Side-chain changes in a minibinder against the chromophore lyase CpcS/CpeS

The starting design was a 72-residue minibinder that laid its five strands against a site formed mostly by strands of the cyanobacterial chromophore lyase CpcS/CpeS. All structures and outcomes described here were predicted by computer, and binding was never measured.

Target sequence: MNVTEFFQQSTGKWFSQRTHHHSTAQTPESGKSDIYIEWLENDAPTVVQLCQQQQVNPATALGGMQIRWEGFVAHSPDKQRGSTVVVAIADDTNPTQGRILQSNPDKTGSPVLAGHYTMGEDEALTLVTDIDSVSAEERIWFAGPNLRLRTRVLKTPEGVTTAAFYSEIRMGGAQ

Starting design: GRIERYRVVFEVDPLLRIRVDLTVIITPLPGGWERIRIEERITVFRRIGGRWIEIHRYDFVPVEIVRPRPRR

The predicted pose of the binder on its target:
Amino acid sequence: MNVTEFFQQSTGKWFSQRTHHHSTAQTPESGKSDIYIEWLENDAPTVVQLCQQQQVNPATALGGMQIRWEGFVAHSPDKQRGSTVVVAIADDTNPTQGRILQSNPDKTGSPVLAGHYTMGEDEALTLVTDIDSVSAEERIWFAGPNLRLRTRVLKTPEGVTTAAFYSEIRMGGAQ
Amino acid sequence: GRIERYRVVFEVDPLLRIRVDLTVIITPLPGGWERIRIEERITVFRRIGGRWIEIHRYDFVPVEIVRPRPRR
């Protein structure tokens, strides 16, 4: 499976349950979300715009995902929601890796986040993004066509500060 | 129906390891529907004296959903 096929398989509606473990906390924090993922062609306006903002040739874009979520965190009555766009950029020398461009979900008009992806031989997608002194490493795979699993680790120069696990079950869409 | 079981282990840092146990229970329902029950347990280990010691265990409230059965 290549990254384009991985993105396309991710399309649809998902029910996501997550657990966050902070290095200083005694108990995990949990949350639940509905996630909606749409495939974006490499010539979609949002894909081209992200490429231009990072001075990346849009012709090197493989495609992207429009991701929306809405859900709740433990102990909060307020529904959280957000959206992001993720674009995969080809690597001329290695088809199993490349760049990732992602719109920042925290702030409208913020700079585009940049990172790297690797498609493993086990068909898992690894994403690494850096923001200032914080590095995020995320590993994503399908345990079956309707079950998507993710791990996410946040690292600083002092060490790992957060680890998260996500179980995501397909409610509709692809498959 | 069927039962699918998954175990994921990842190391947060050299002293902290998390194990996730997922059980997905799929029960056929009339009319081409299915019920999916997800049971999830999180176990946290800390490395103490060269050994991994369980320090926390969390069982999430099971989640049940009903959906049309996927085509094969």
């Amino acid at each position: 499976m290549n990254v384009t096929e991985f993105f396309q398989q991710s399309t649809g509606k998902w029910f996501s349950q997550r657990t966050h473990h902070h290095s200083t906390a005694q108990t995990p924090e949990s949350g639940k979300s509905d996630i909606y993922i749409e495939w974006l062609e490499n010539d979609a306006p949002t894909v081209v715009q992200l490429c231009q903002q990072q001075q990346v040739n849009p012709a090197t874009a493989l495609g992207g995902m429009q991701i929306r979520w809405e859900g709740f965190v433990a102990h909060s009555p307020d529904k959280q929601r957000g959206s992001t766009v993720v674009v995969a950029i080809a690597d001329d020398t290695n088809p199993t890796q490349g760049r990732i461009l992602q719109s920042n979900p925290d702030k409208t008009g913020s700079p585009v986040l940049a990172g790297h992806y690797t498609m493993g031989e086990d068909e898992a997608l690894t994403l690494v993004t850096d923001i200032d002194s914080v590095s995020a490493e995320e590993r994503i795979w399908f345990a079956g066509p309707n079950l998507r699993l993710r791990t996410r680790v946040l690292k600083t120069p002092e060490g790992v500060t957060t680890a998260a696990f996500y179980s995501e079950i397909r409610m509709g869409g692809a498959q | 129906g069927r039962i699918e079981r998954y175990r994921v282990v990842f190391e947060v840092d050299p002293l902290l390891r998390i194990r996730v146990d997922l059980t997905v229970i799929i029960t056929p329902l009339p009319g081409g529907w299915e019920r999916i029950r997800i049971e999830e347990r999180i176990t946290v280990f800390r490395r103490i004296g060269g050994r991994w010691i369980e320090i926390h265990r969390y069982d999430f409230v099971p989640v049940e959903i009903v959906r049309p059965r996927p085509r094969r």

Binder V8, F10, V20 and L22 gathered around target F165, with binder Y6 nearby on target A143 and L147. Binder I36, I38 and I65 covered target I169, and binder R67 hydrogen-bonded to the backbone of target R170. On a more polar stretch, binder E40 hydrogen-bonded to target Q17, while binder I42 lay against target T19 and H21. Each candidate was made from, and compared with, the best design up to that point, called the baseline.

The first candidate, V20I/P70W, scored about level with the starting design, which remained the baseline. Isoleucine at position 20 rested on target F165 as valine had, although binder F10 lost its contact with that ring. P70 had only grazed target N146, and the much larger tryptophan found no lasting partner.

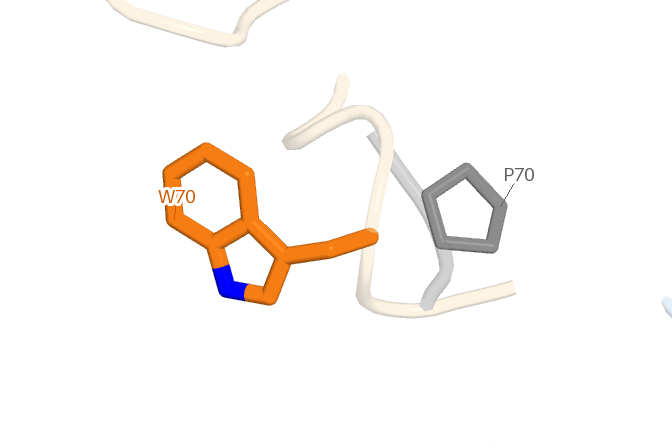
P70W, with the old binder laid onto the new pose, the old side chain in gray and the new in orange; target residues, blue in the close-ups, are here too distant to be drawn. These views use one predicted model apiece and draw its polar contacts as dashes; the discussion ignores those that don't recur across predictions.

Predicted affinity was lower for Y6F/V20F/R67F. The candidate could not be placed reliably on the target, so its new contacts were unknown. The changes removed a hydroxyl near target A143 and L147, added bulk beside target F165 and replaced the arginine at target R170, and any of them could have been responsible.

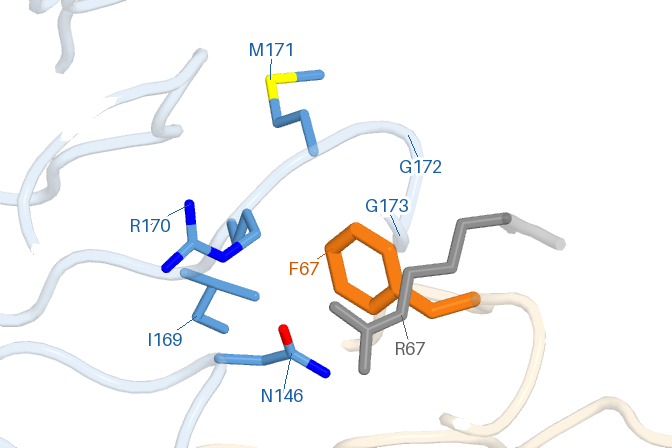
R67F, shown with target N146 and I169 through G173.

I18Q/V20W/R67Y also scored below the baseline and gave no dependable binding geometry. I18 had previously touched target H21. Like the preceding candidate, this one put aromatic rings at positions 20 and 67, which suggested a poor fit at one or both without isolating either.

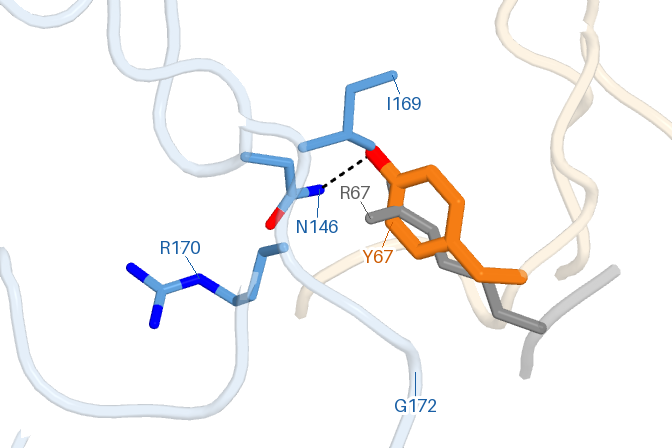
R67Y, shown with target N146, I169, R170 and G172.

V44F/R71P was predicted to bind more tightly and became the baseline. V44 had made no steady contact, whereas phenylalanine reached target H21, whose flat ring is a natural partner for an aromatic side chain. The loop proline only brushed target Q175. Elsewhere, binder E40 gained a hydrogen bond to target T19, and binder R67 settled against target M171. The new ring contact was a plausible source of the gain, but the two changes were not separated.

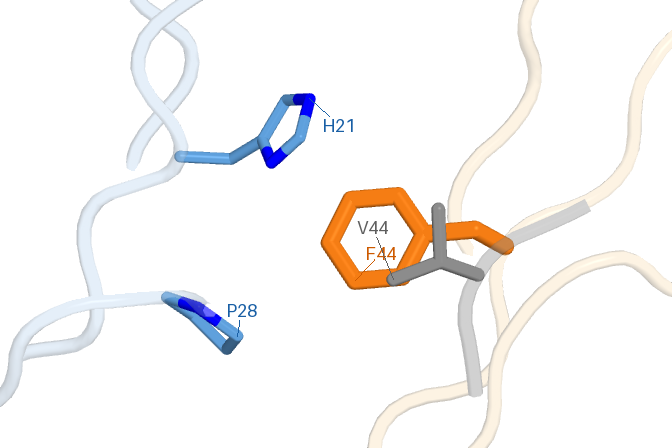
V44F, shown with target H21 and P28.

With E40A, predicted affinity was far lower. The glutamate had hydrogen-bonded to target Q17 and T19 while lying against target F165, and the alanine variant had no well-defined position on the target. A methyl group was probably too short to fill the space between these polar and aromatic residues.

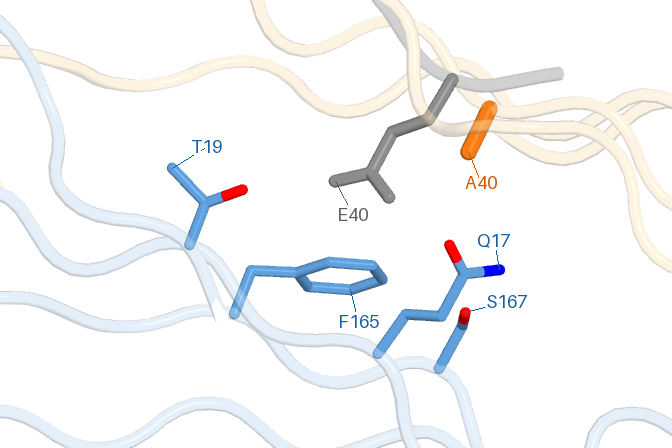
E40A, shown with target Q17, T19, F165 and S167.

R67Q was predicted to bind more weakly. Glutamine stayed against target M171 but hydrogen-bonded to the backbone of target G172 instead of R170. Farther away, binder E40 exchanged target T19 for S167, and binder Y58 lost its bond to the backbone of target Q26. The longer, charged arginine appeared to hold this edge of the interface in a way that glutamine could not.

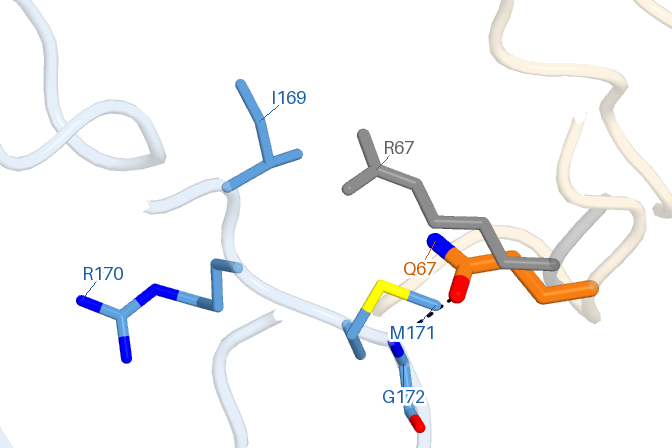
R67Q, shown with target I169, R170, M171 and G172.

E40L/F60S left predicted affinity essentially unchanged and was not kept. Leucine gave up the glutamate's hydrogen bonds but remained against target F165. F60 had rested on target T19, while serine only skimmed target Q17. Set beside the alanine result, this suggested that filling the space at position 40 mattered more than hydrogen bonding.

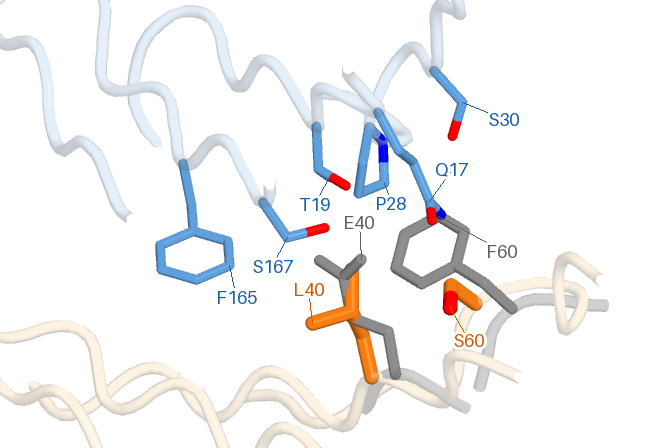
E40L/F60S, shown with target Q17, T19, P28, S30, F165 and S167.

I42F scored far above the baseline and was carried forward. Isoleucine had touched only target T19 in that baseline, whereas phenylalanine spread over target T19, H20 and P28. Binder F10 also gained target A164 and binder L22 gained target F165, although binder V12 and Y58 each gave up some contact. The broad ring probably bridged the target strand and the neighboring proline-bearing loop, seating the binder more fully.

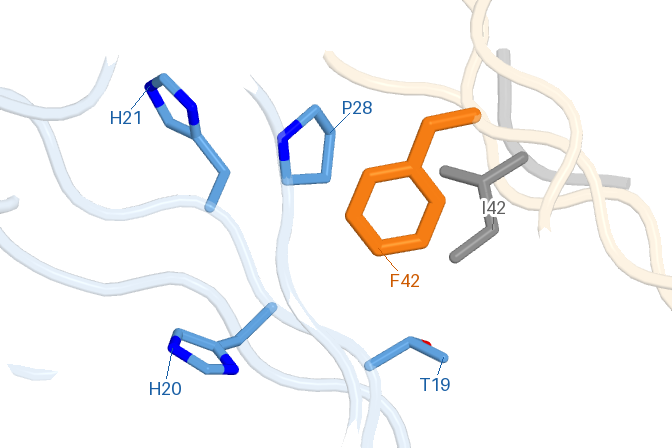
I42F, shown with target T19, H20, H21 and P28.

V61E/R67Q was predicted to bind far more weakly than this new baseline. V61 had lain at the fringe of target Q17, and glutamate made no stable contact. Glutamine at position 67 again moved the backbone hydrogen bond from target R170 to G172, and both it and binder I65 lost touch with target I169. Uncovering that hydrophobic residue may have contributed to the drop.

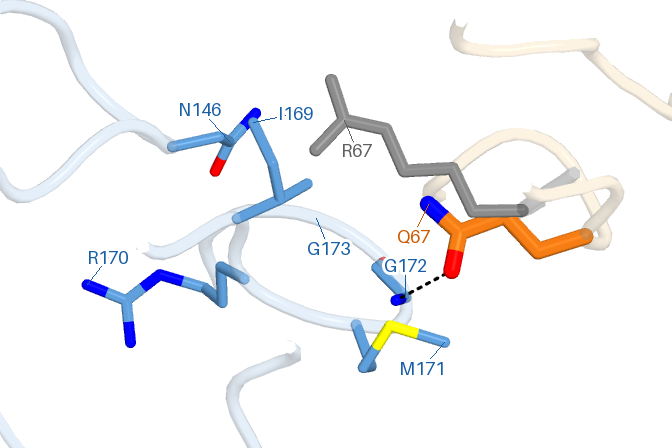
R67Q, shown with target N146 and I169 through G173.

F60A scored about the same as the baseline, which was left in place. The phenylalanine had covered target T19, P28 and S30, and alanine reached none of them. Other contacts shifted both ways: binder L22 gained target L149, for example, while binder F10 lost target A164 and F165. Despite the surface it covered, the ring at position 60 seemed dispensable.

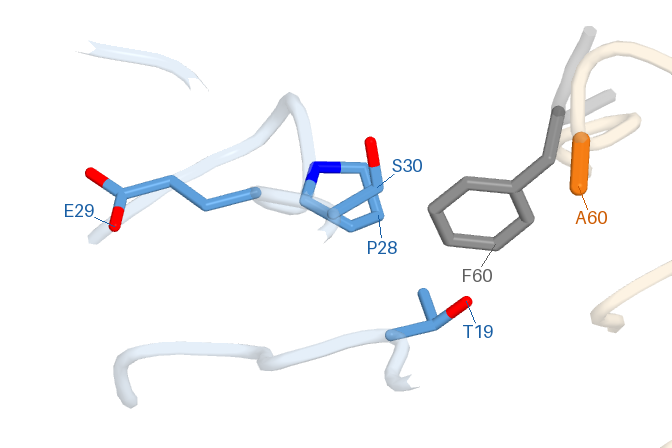
F60A, shown with target T19, P28, E29 and S30.

Predicted affinity was much lower for L22P/E40M, and no trustworthy arrangement of the complex emerged. L22 had lain against target F165 and S167, and E40 against target T19 and F165. Proline lacks the backbone hydrogen needed for regular strand pairing, and leucine had been tolerated at position 40, so damage to the binder's second strand was the likelier cause. Neither change was tested alone.

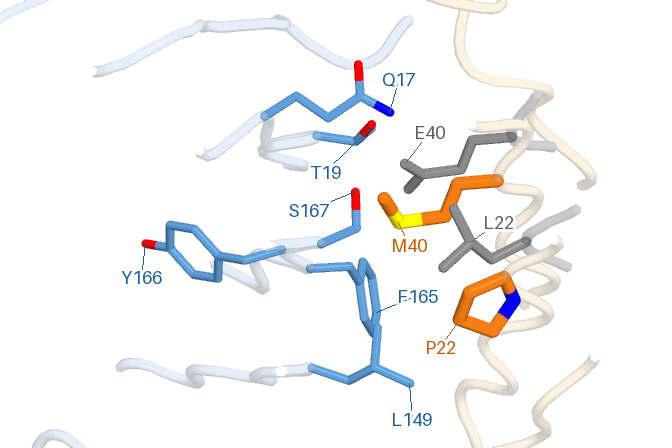
L22P/E40M, shown with target Q17, T19, L149 and F165 through S167.

V61E alone made no appreciable difference to predicted affinity and was not retained. Glutamate, like valine, made only glancing contact with target Q17 from its loop. The large loss with V61E/R67Q on this same baseline therefore pointed to R67Q, either by itself or in combination.

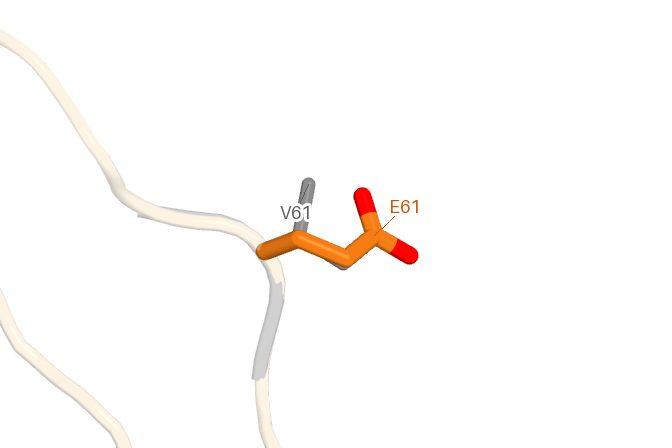
V61E, with no target residue near enough to be drawn.

V61Q/I65W/P71H scored far below the baseline. Positions 61 and 71 had little or no target contact before or after, and tryptophan met the same target residues as I65 had: F15, I169 and M171. However, binder I36 lost target I169, binder F10 lost target A164, and binder E40 lost its hydrogen bond to target T19. The bulky ring may have displaced its neighbors, although its effect was not isolated.

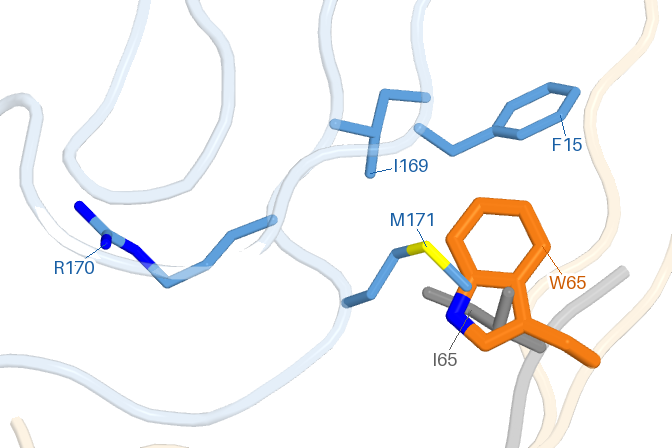
I65W, with the old binder laid onto the new pose, shown with target F15, I169, R170 and M171.

L22N/Y58N was predicted to bind much more weakly, and its placement on the target was uncertain. L22 had contacted target F165 and S167, while Y58 had lain over target T27 and P28. A short polar amide is a poor replacement for either large side chain, and lost packing at one or both sites could account for the result.

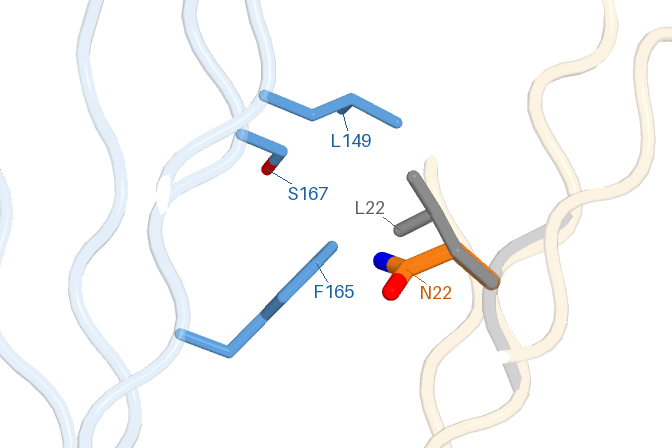
L22N, with the variant laid onto the earlier design's pose, shown with target L149, F165 and S167.

Predicted affinity was higher for V12P/V24L/F60A, which became the baseline. V12 had touched only target V160, while proline, which loops often accommodate well, also met target V153 and A163. V24 had scarcely reached target L147, and the longer leucine rested on both L147 and I169. Alanine at position 60 again gave up the ring's contacts. Because F60A alone had been neutral, the gain probably came from fuller hydrophobic packing at position 12, position 24 or both.

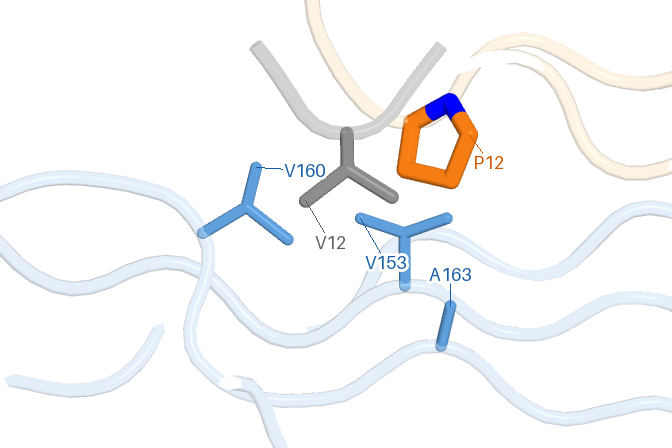
V12P, shown with target V153, V160 and A163.

E40R scored on a par with the baseline, so glutamate stayed. E40 had hydrogen-bonded to target Q17 and S167 and touched target F165, whereas arginine lay along target Q17 and hydrogen-bonded to target T19. Tolerance of a reversed charge supported the inference that this position mainly needed a side chain of sufficient size.

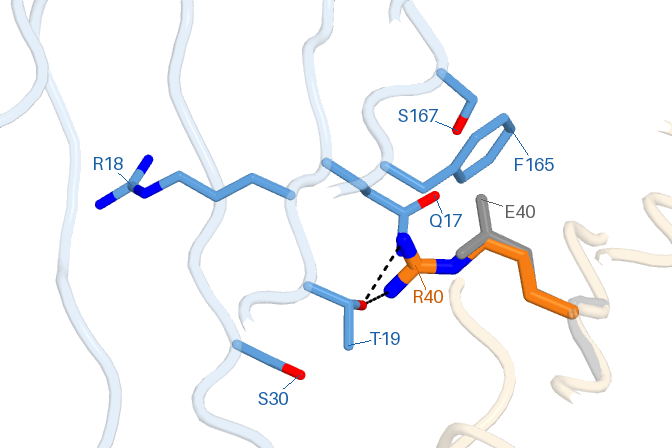
E40R, shown with target Q17, R18, T19, S30, F165 and S167.

The best design overall carried V12P/V24L/I42F/V44F/F60A/R71P. It scored far above the starting design, and its interface was predicted with confidence.

Final design: GRIERYRVVFEPDPLLRIRVDLTLIITPLPGGWERIRIEERFTFFRRIGGRWIEIHRYDAVPVEIVRPRPPR

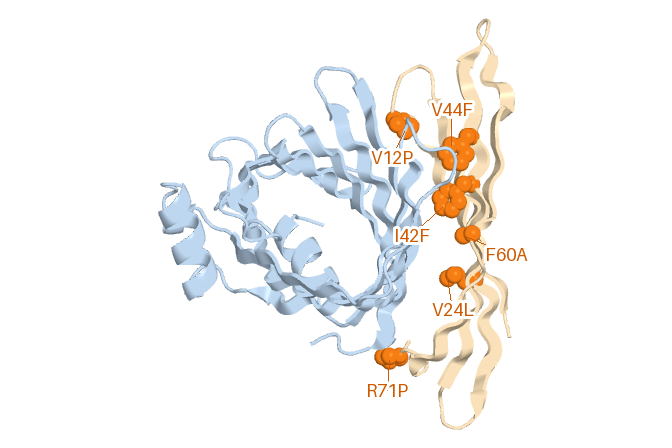
The whole final complex, with the target in pale blue, the binder in pale orange and the side chains that differ from the start as orange spheres.

Taken together, the predictions favored a largely hydrophobic sheet, with binder V8 and V20 on target F165, binder F10 and P12 on target V153 and A163, and binder Y6, L22 and L24 on target L147. Aliphatic side chains at binder positions 24, 36, 38 and 65 enclosed target I169. The clearest single gain came from phenylalanine at position 42, over target T19, and phenylalanine at position 44, against target H21, was part of another. Arginine was preferred at position 67, where it bonded to the backbone of target R170. Position 40 appeared to need bulk more than a particular charge, while positions 60 and 61 were permissive.

The predictions argued most directly against alanine at position 40 and glutamine at position 67. On the less certain evidence of combined changes, they also disfavored proline or asparagine at position 22, asparagine at position 58, and aromatic rings at positions 20, 65 and 67.